# Nanobody variants against a bacterial plasmid stabilization system protein

Target, a bacterial plasmid stabilization system protein: MVIKYKPKFERELKTIFDFIAKDSLSRAREFRNELIAKIERTAQTPLICRKSINFDDESIRDLIFKSYVIPYAIENGAIYVLGIYKANEWQA

Starting nanobody, with both chains numbered sequentially: QVQLVESGGGLVQPGGRLRLSCAASGFTFSSAIMQWYRQSPGTERELVAAINDDGDFTDYGDSVKGRFTISRDNAKTTVYLEMNSLKPEDTATYYCSADLLVGDYWGRGTQVTVSS

The two are predicted to dock like this:
Amino acid sequence: MVIKYKPKFERELKTIFDFIAKDSLSRAREFRNELIAKIERTAQTPLICRKSINFDDESIRDLIFKSYVIPYAIENGAIYVLGIYKANEWQA
Amino acid sequence: QVQLVESGGGLVQPGGRLRLSCAASGFTFSSAIMQWYRQSPGTERELVAAINDDGDFTDYGDSVKGRFTISRDNAKTTVYLEMNSLKPEDTATYYCSADLLVGDYWGRGTQVTVSS
Repeated sequence: MVIKYKPKFERELKTIFDFIAKDSLSRAREFRNELIAKIERTAQTPLICRKSINFDDESIRDLIFKSYVIPYAIENGAIYVLGIYKANEWQA
Repeated sequence: QVQLVESGGGLVQPGGRLRLSCAASGFTFSSAIMQWYRQSPGTERELVAAINDDGDFTDYGDSVKGRFTISRDNAKTTVYLEMNSLKPEDTATYYCSADLLVGDYWGRGTQVTVSS
């Protein structure tokens, strides 16, 4: 399944990355690599996880990674990674 | 095609200086974290230095901290390693690496030999 990273996700990830990189660039790189691996595994999950009953946003799912939420959409055989935020900080 | 081409290696005496360059093409250089690794025969590759996409954050291996400086020029799509106060234990093949959101890429390496 093709994975597409939206510009909002890239910008939000950079903000988190740079915050971690103040302490350690190596730790920031590990965080990013682990996150990308989790997204890639999620993209290989059977289509069952994309079903949401009777909601306007049923095509949008939340991947949880550590203390972060990664909303993604499933459309036309692709996964669109929309953003990344800590709980209580989400903005569409 | 992604290409990373290292240059500037060679033979230098202890206490000497070298400047390595890595010319990059085939990807969005300004989005990559750039790295230098080194490897001696019989050892694992070790991180020498890393620099983030816009150059604000760097990291260095403990054995080179204070002697080596990583820098980048995004307009020339090139990353550098300034090596000062070279020691025999710095002898290794030095590899340029690009760490992207998707994929890791590696150069072929340049040899640095520190010897009398």

All structures and binding effects described here were predicted by computer, not measured at the bench.

## 1. N52W and F57E

In the binder's CDR2, Asn52 lay against target Leu25, and Phe57 against target Asp18, Ala21 and Lys22. The double variant was predicted to bind far worse and was discarded. No reliable pose emerged. Tryptophan may have crowded the site, or glutamate may have suited a partly nonpolar surface poorly.

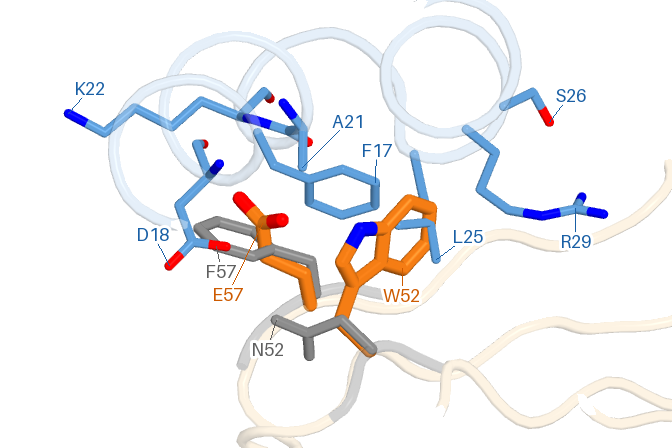
N52W and F57E laid onto the parent pose near target Ala21, Lys22 and Leu25, with old side chains gray, new ones orange and target residues blue. Each close-up shows one of several predicted models, with close polar atoms joined by dashes; the discussion ignores those that don't recur across predictions.

## 2. D53V

Binder Asp53, in CDR2, formed a salt bridge with target Lys14 while lying near the like-charged target Asp18. Valine was expected to hurt binding severely and was dropped. The complex could not be modelled with confidence, perhaps because valine offers neither charged neighbour a polar partner.

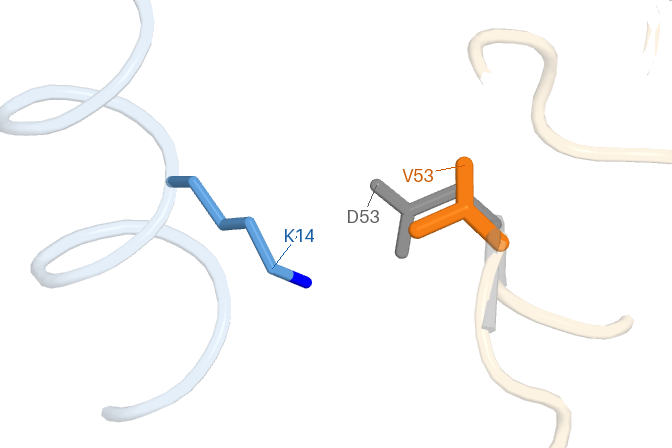
D53V laid onto the parent pose beside target Lys14.

## 3. L101I

In CDR3, binder Leu101 rested on target Tyr5, Glu10, Arg32 and Ile36. The variant ranked lower, so leucine stayed. Its pose was uncertain, but since these side chains are isomers, isoleucine's branch next to the backbone may have fitted less well.

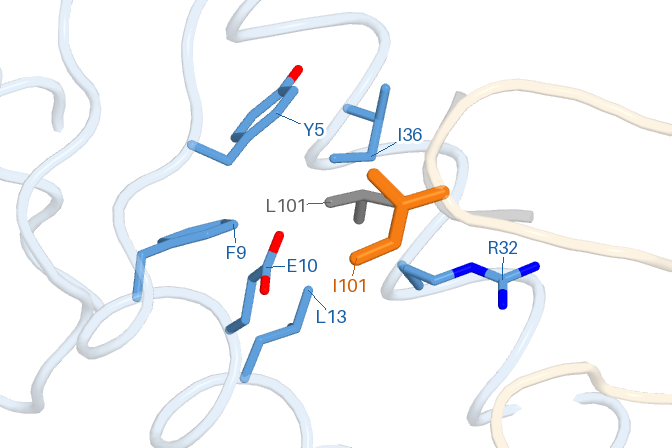
L101I among target Tyr5, Glu10, Leu13, Arg32 and Ile36.

## 4. D99M

Binder Asp99, in CDR3, made salt bridges to target Arg29 and Arg32. D99M was predicted to boost binding, and the variant became the parent sequence.

Met99 lay against both arginines and target Phe17. Binder framework residues also engaged target Arg29, Tyr37 by a hydrogen bond and Leu47 by packing. Binder Leu101 gained target Leu13 but stopped packing against Arg32, while binder Ile33 left target Arg29 and binder Asp59 lost its hydrogen bond to target Ser26. A flexible, nonpolar chain covering the aromatic ring and the arginine stems apparently outweighed the salt bridges.

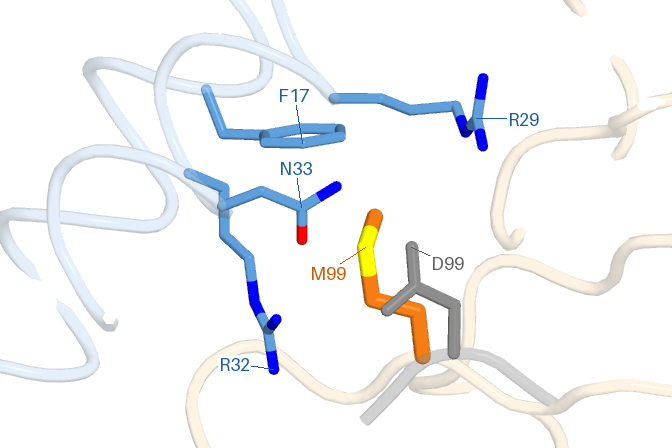
D99M with target Phe17, Arg29 and Arg32.

## 5. G103S

The backbone of binder Gly103, in CDR3, hydrogen-bonded to target Arg32. With serine, the nanobody was predicted to bind far better, and this became the parent sequence. The backbone bond persisted and binder Leu101 regained contact with target Glu10. These modest changes hardly explain so large a gain, although replacing a flexible glycine may have steadied the loop.

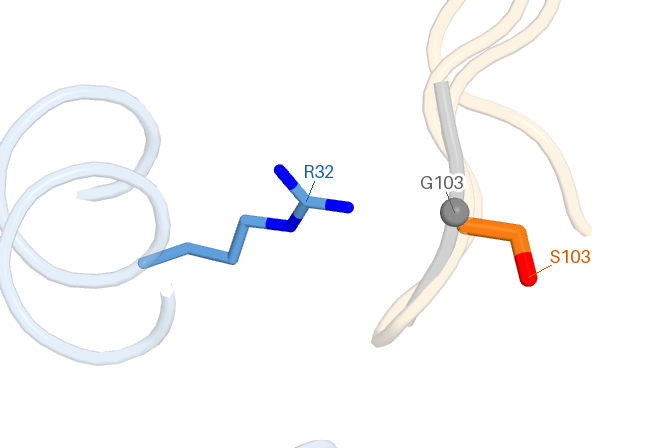
G103S beside target Arg32.

## 6. M99W and D104E

Binder Met99 covered target Phe17, Arg29 and Arg32, and binder Asp104, also in CDR3, was paired with Arg32 in a salt bridge. Together the edits were predicted to diminish binding sharply, and neither was kept. No dependable pose was found. The indole may have been too bulky, though the longer acid could also have contributed.

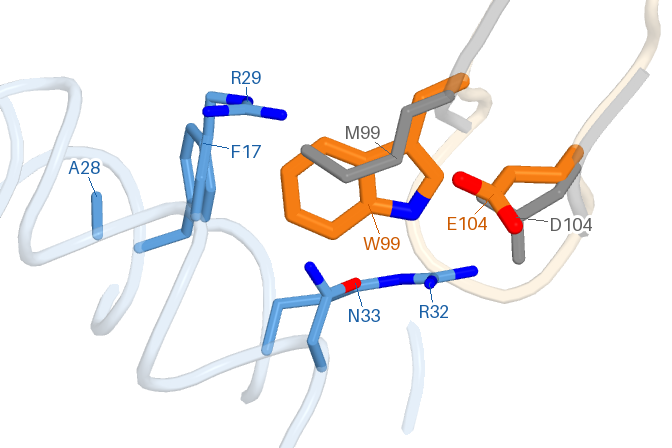
M99W and D104E near target Phe17, Arg29 and Arg32.

## 7. D53N

This edit neutralized binder Asp53, still salt-bridged to target Lys14 and close to Asp18. It was expected to hurt binding and was set aside. Asn53 held no lasting target contact. Binder Phe57 also parted from target Ala21 and Lys22, and binder Leu101 from target Glu10. Losing a polar anchor without replacing it probably loosened the interface.

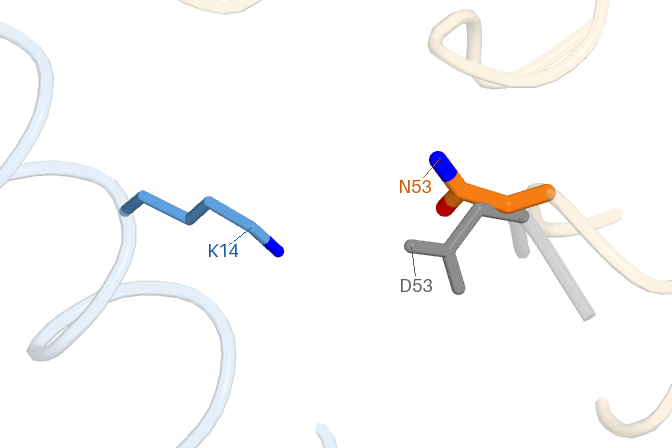
D53N beside target Lys14.

## 8. D59E

Binder Asp59, in CDR2, touched target Leu25 and Ser26 and formed a salt bridge with Arg29. The variant ranked about level with the parent sequence, which was retained. Glu59 kept the salt bridge and hydrogen-bonded to Ser26 but left Leu25, apparently an even exchange.

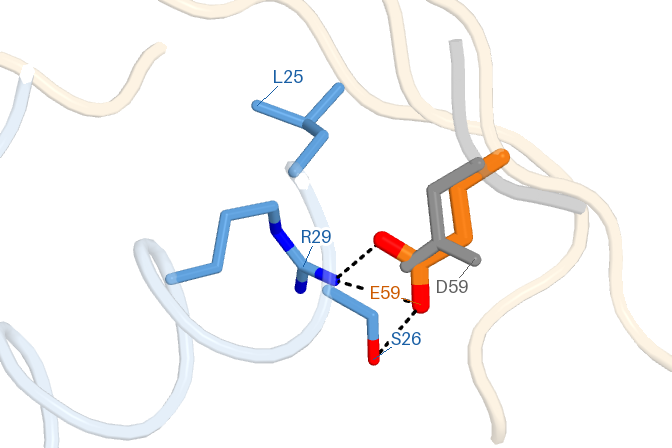
D59E with target Leu25, Ser26 and Arg29.

## 9. N52F and S103Y

Aromatic rings replaced binder Asn52, which touched target Leu25, and binder Ser103, whose backbone bonded to target Arg32. Far worse binding was predicted, and the pair was rejected.

The nanobody shifted, with Phe52 lying on target Ala21, Lys22 and Leu25 while Tyr103 only grazed Arg32. Binder Leu47 and Ala50 left target Arg29, and binder Leu47 and Met99 met target Leu25. Either ring could have displaced the binder from its seat on the arginines.

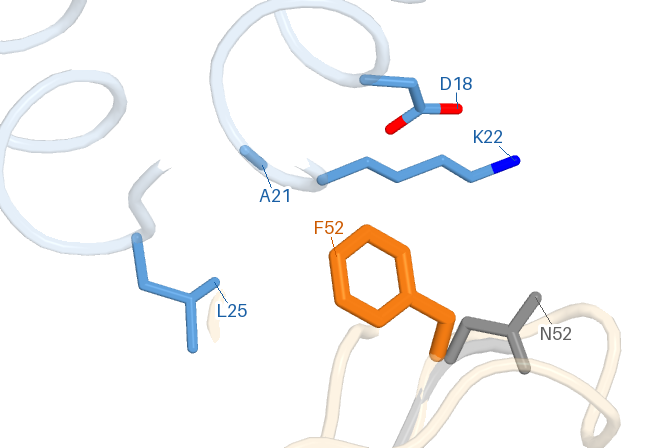
N52F near target Ala21, Lys22 and Leu25, with the old binder laid onto the new pose.

## 10. M99Y

Binder Met99, lying across target Phe17, Arg29 and Arg32, was now changed alone. Tyrosine ranked far lower and was not adopted. As with the tryptophan-containing variant, the pose was unreliable, suggesting that this space accepts a slender chain more readily than a rigid ring.

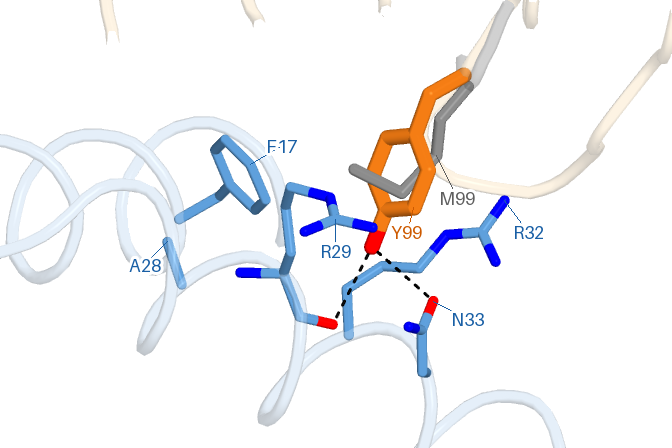
M99Y with target Phe17, Arg29 and Arg32.

## 11. I33W

In CDR1, binder Ile33 sat against target Phe17. Tryptophan was predicted to diminish binding greatly, so isoleucine remained.

Trp33 spread over target Phe17, Asp18, Ala21 and Leu25 and hydrogen-bonded to Asp18, but the pose moved. Binder Gln35, Leu47 and Met99 came onto target Leu25, while binder Leu47 and Ala50 lost target Arg29. The broader local contact seemingly came at the expense of the overall fit.

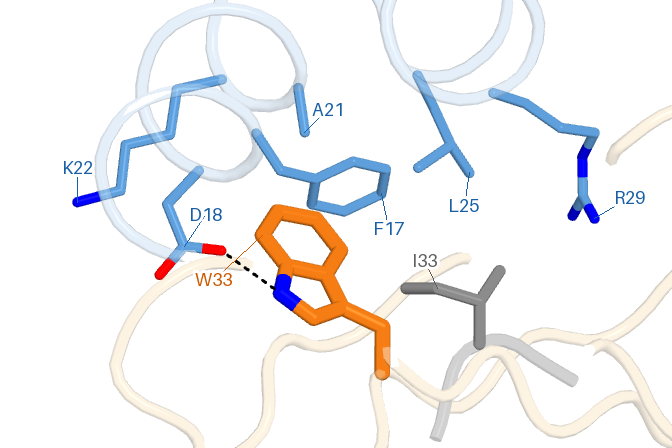
I33W with target Phe17, Asp18, Ala21 and Leu25.

## 12. F57V

Binder Phe57 covered target Ala21, Lys22 and Leu25. Valine was predicted to leave binding essentially unchanged and was not carried forward. It merely brushed Ala21 and Leu25, implying that the ring had contributed little.

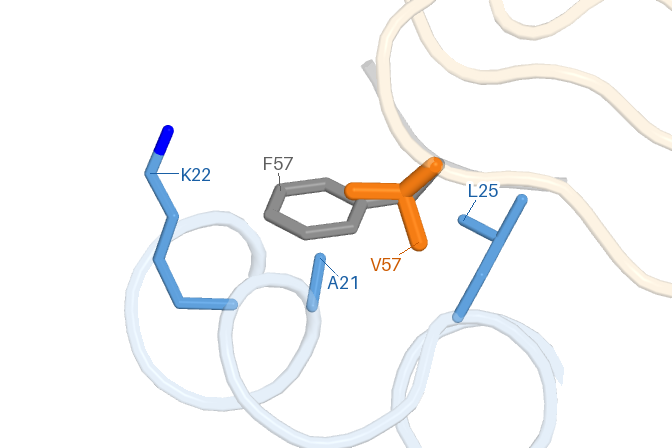
F57V with target Ala21, Lys22 and Leu25.

## 13. D54A and F57L

Binder Asp54, in CDR2, had initially paired with target Lys14 but no longer had a stable partner, while binder Phe57 still lay on target Ala21, Lys22 and Leu25. The combination was expected to help binding and became the parent sequence.

Ala54 made no persistent contact, and Leu57 retained Ala21 and Leu25. Leucine may have suited that nonpolar patch, or removing an unpaired charge may have helped, but neither edit was tried alone.

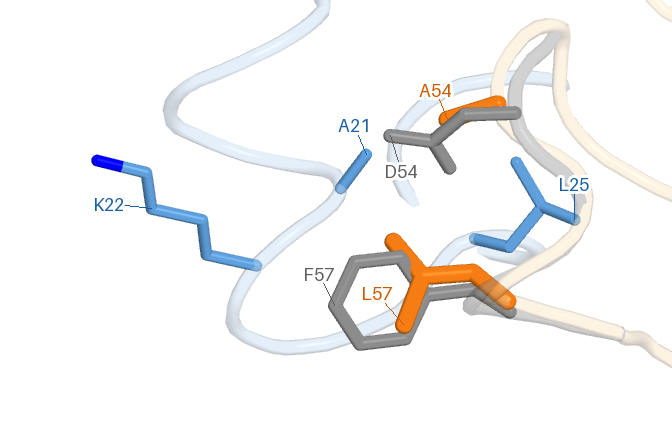
D54A and F57L with target Ala21, Lys22 and Leu25.

## 14. L100I and V102L

In CDR3, binder Leu100 bonded through its backbone to target Arg32, and binder Val102 nestled against target Tyr5, Phe9 and Glu10. This variant was predicted to bind worse and was abandoned. Leu102 kept the same partners, whereas Ile100 lost steady contact. The missing backbone bond was a plausible cause, although the extra bulk at 102 could not be excluded.

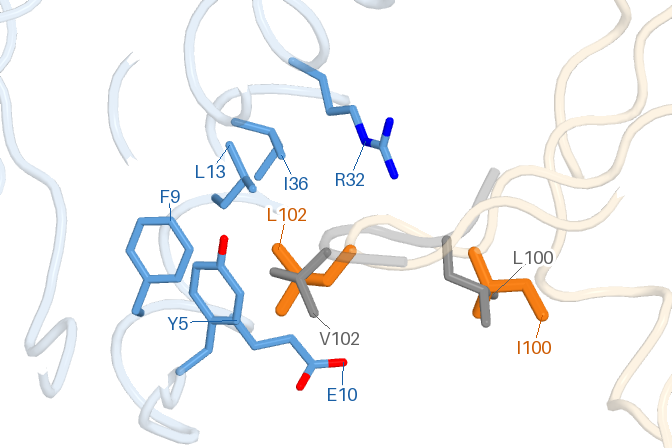
L100I and V102L near target Tyr5, Phe9, Glu10 and Arg32.

## 15. D59Y and V102Y

Tyrosines replaced binder Asp59, which contacted target Leu25, Ser26 and Arg29, and binder Val102, which met target Tyr5, Phe9 and Glu10. The variant ranked far below the parent sequence and went no further. With no trustworthy pose, crowding at either site was only a conjecture.

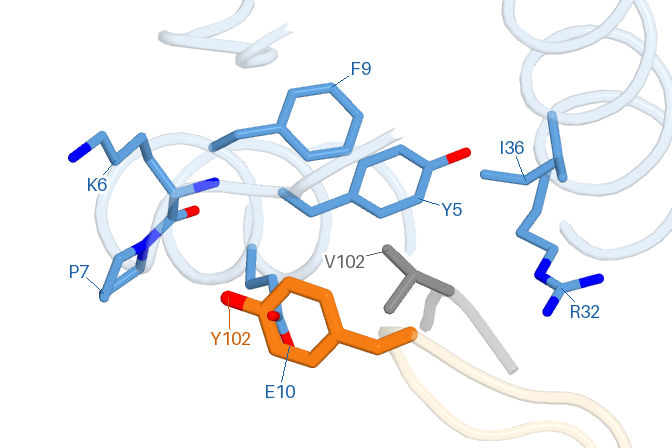
V102Y laid onto the parent pose near target Tyr5, Phe9 and Glu10.

## 16. D59F

Binder Asp59, touching target Leu25 and Ser26 and salt-bridged to Arg29, was replaced on its own. Phenylalanine was expected neither to help nor to hurt, and aspartate was kept. Phe59 touched only Ser26, and binder Ala50 lost target Arg29. The salt bridge thus seemed dispensable, and tolerance of this ring cast more suspicion on V102Y in the preceding variant.

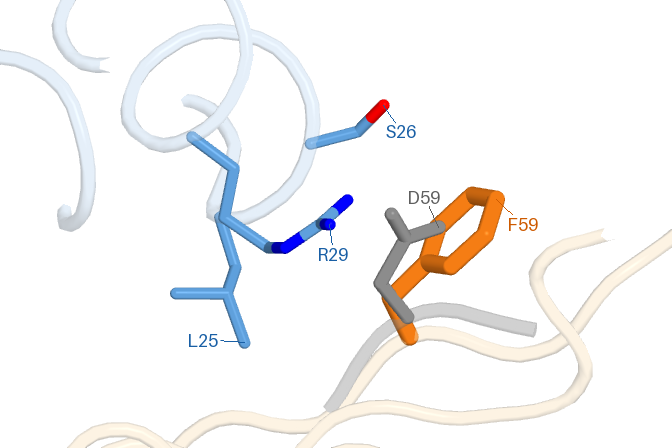
D59F with target Leu25, Ser26 and Arg29.

## 17. L100D and D104Y

Both binder residues held target Arg32, Leu100 by a backbone hydrogen bond and Asp104 by a salt bridge. The edits were predicted to diminish binding and were discarded.

Asp100 scarcely reached Arg32, and Tyr104 simply leaned on it. Binder Met99 lost target Arg29, and binder Leu101 exchanged target Glu10 for Phe17. The relocated acid apparently failed to replace the polar hold on Arg32, though the edits could not be judged separately.

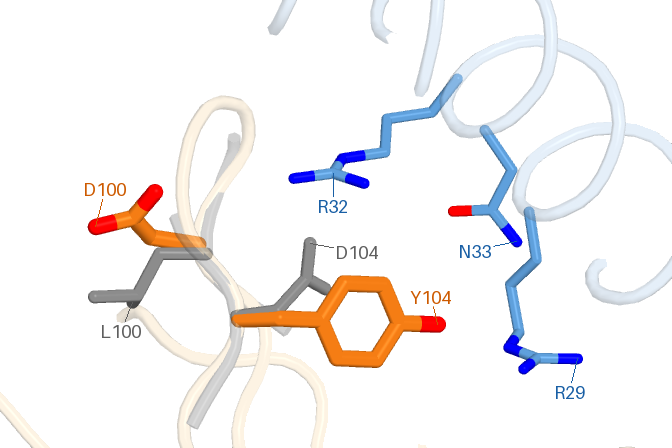
L100D and D104Y near target Arg29, Arg32 and Asn33.

## 18. S103E

Binder Ser103 contacted target Arg32 through its backbone. Glutamate was predicted to bind about equally well, and serine stayed. The backbone bond survived and no salt bridge appeared, so the earlier gain probably did not depend on serine's hydroxyl.

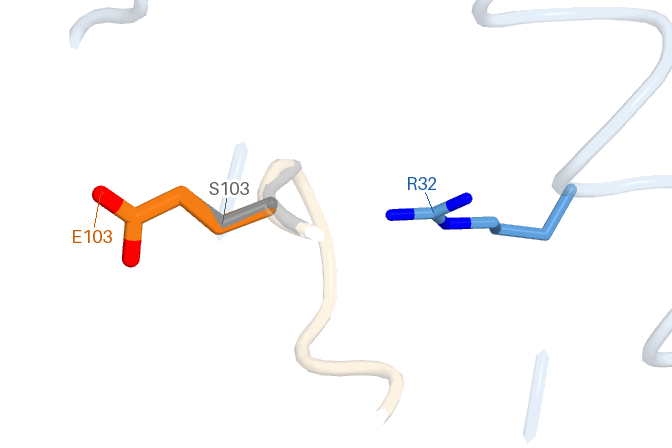
S103E beside target Arg32.

## 19. D53Y

Binder Asp53 still formed its salt bridge with target Lys14. The tyrosine variant ranked much the same as the parent sequence and did not replace it. Tyr53 hydrogen-bonded to target Asp18, while binder Met99 lost target Arg29. Unlike asparagine, tyrosine found another polar partner, which may have compensated for the salt bridge.

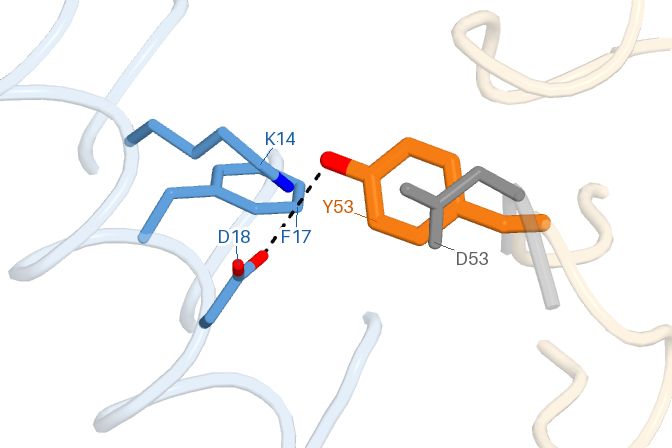
D53Y with target Lys14, Phe17 and Asp18.

## The final design and what the target favors

The best design was variant 13, carrying D54A, F57L, D99M and G103S. It was predicted to bind far better than the starting nanobody, with a confidently modelled interface.

Final sequence: QVQLVESGGGLVQPGGRLRLSCAASGFTFSSAIMQWYRQSPGTERELVAAINDAGDLTDYGDSVKGRFTISRDNAKTTVYLEMNSLKPEDTATYYCSAMLLVSDYWGRGTQVTVSS

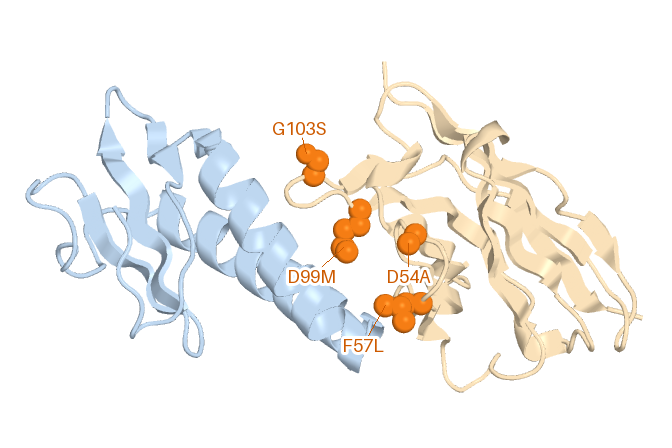
The final complex, with the target pale blue, the binder pale orange and side chains that differ from the start shown as orange spheres.

The predictions favored a binder seated on the target's helical surface around Phe17, Arg29 and Arg32. At the centre they preferred flexible, nonpolar Met99 to an acid or an aromatic ring, with Ile33 alongside on target Phe17. Binder Gln35, Tyr37, Leu47 and Ala50 surrounded target Arg29. Target Arg32 was held by binder Asp104 and the CDR3 backbone at 100, 101 and 103, where position 103 did well with serine or glutamate and less well with glycine. Binder Leu101 and Val102 supplied aliphatic packing around target Tyr5, Phe9 and Leu13.

In CDR2, the predictions favored a side chain at 53 able to bond with target Lys14 or Asp18, and leucine at 57 together with alanine at 54. Position 59 tolerated both acids and phenylalanine. They argued against large rings at 33 and 99, isoleucine at 101, and valine or asparagine at 53. Rings at 52, 102 and 103, and replacements of Leu100 or Asp104, also fared poorly, but were examined only in paired edits.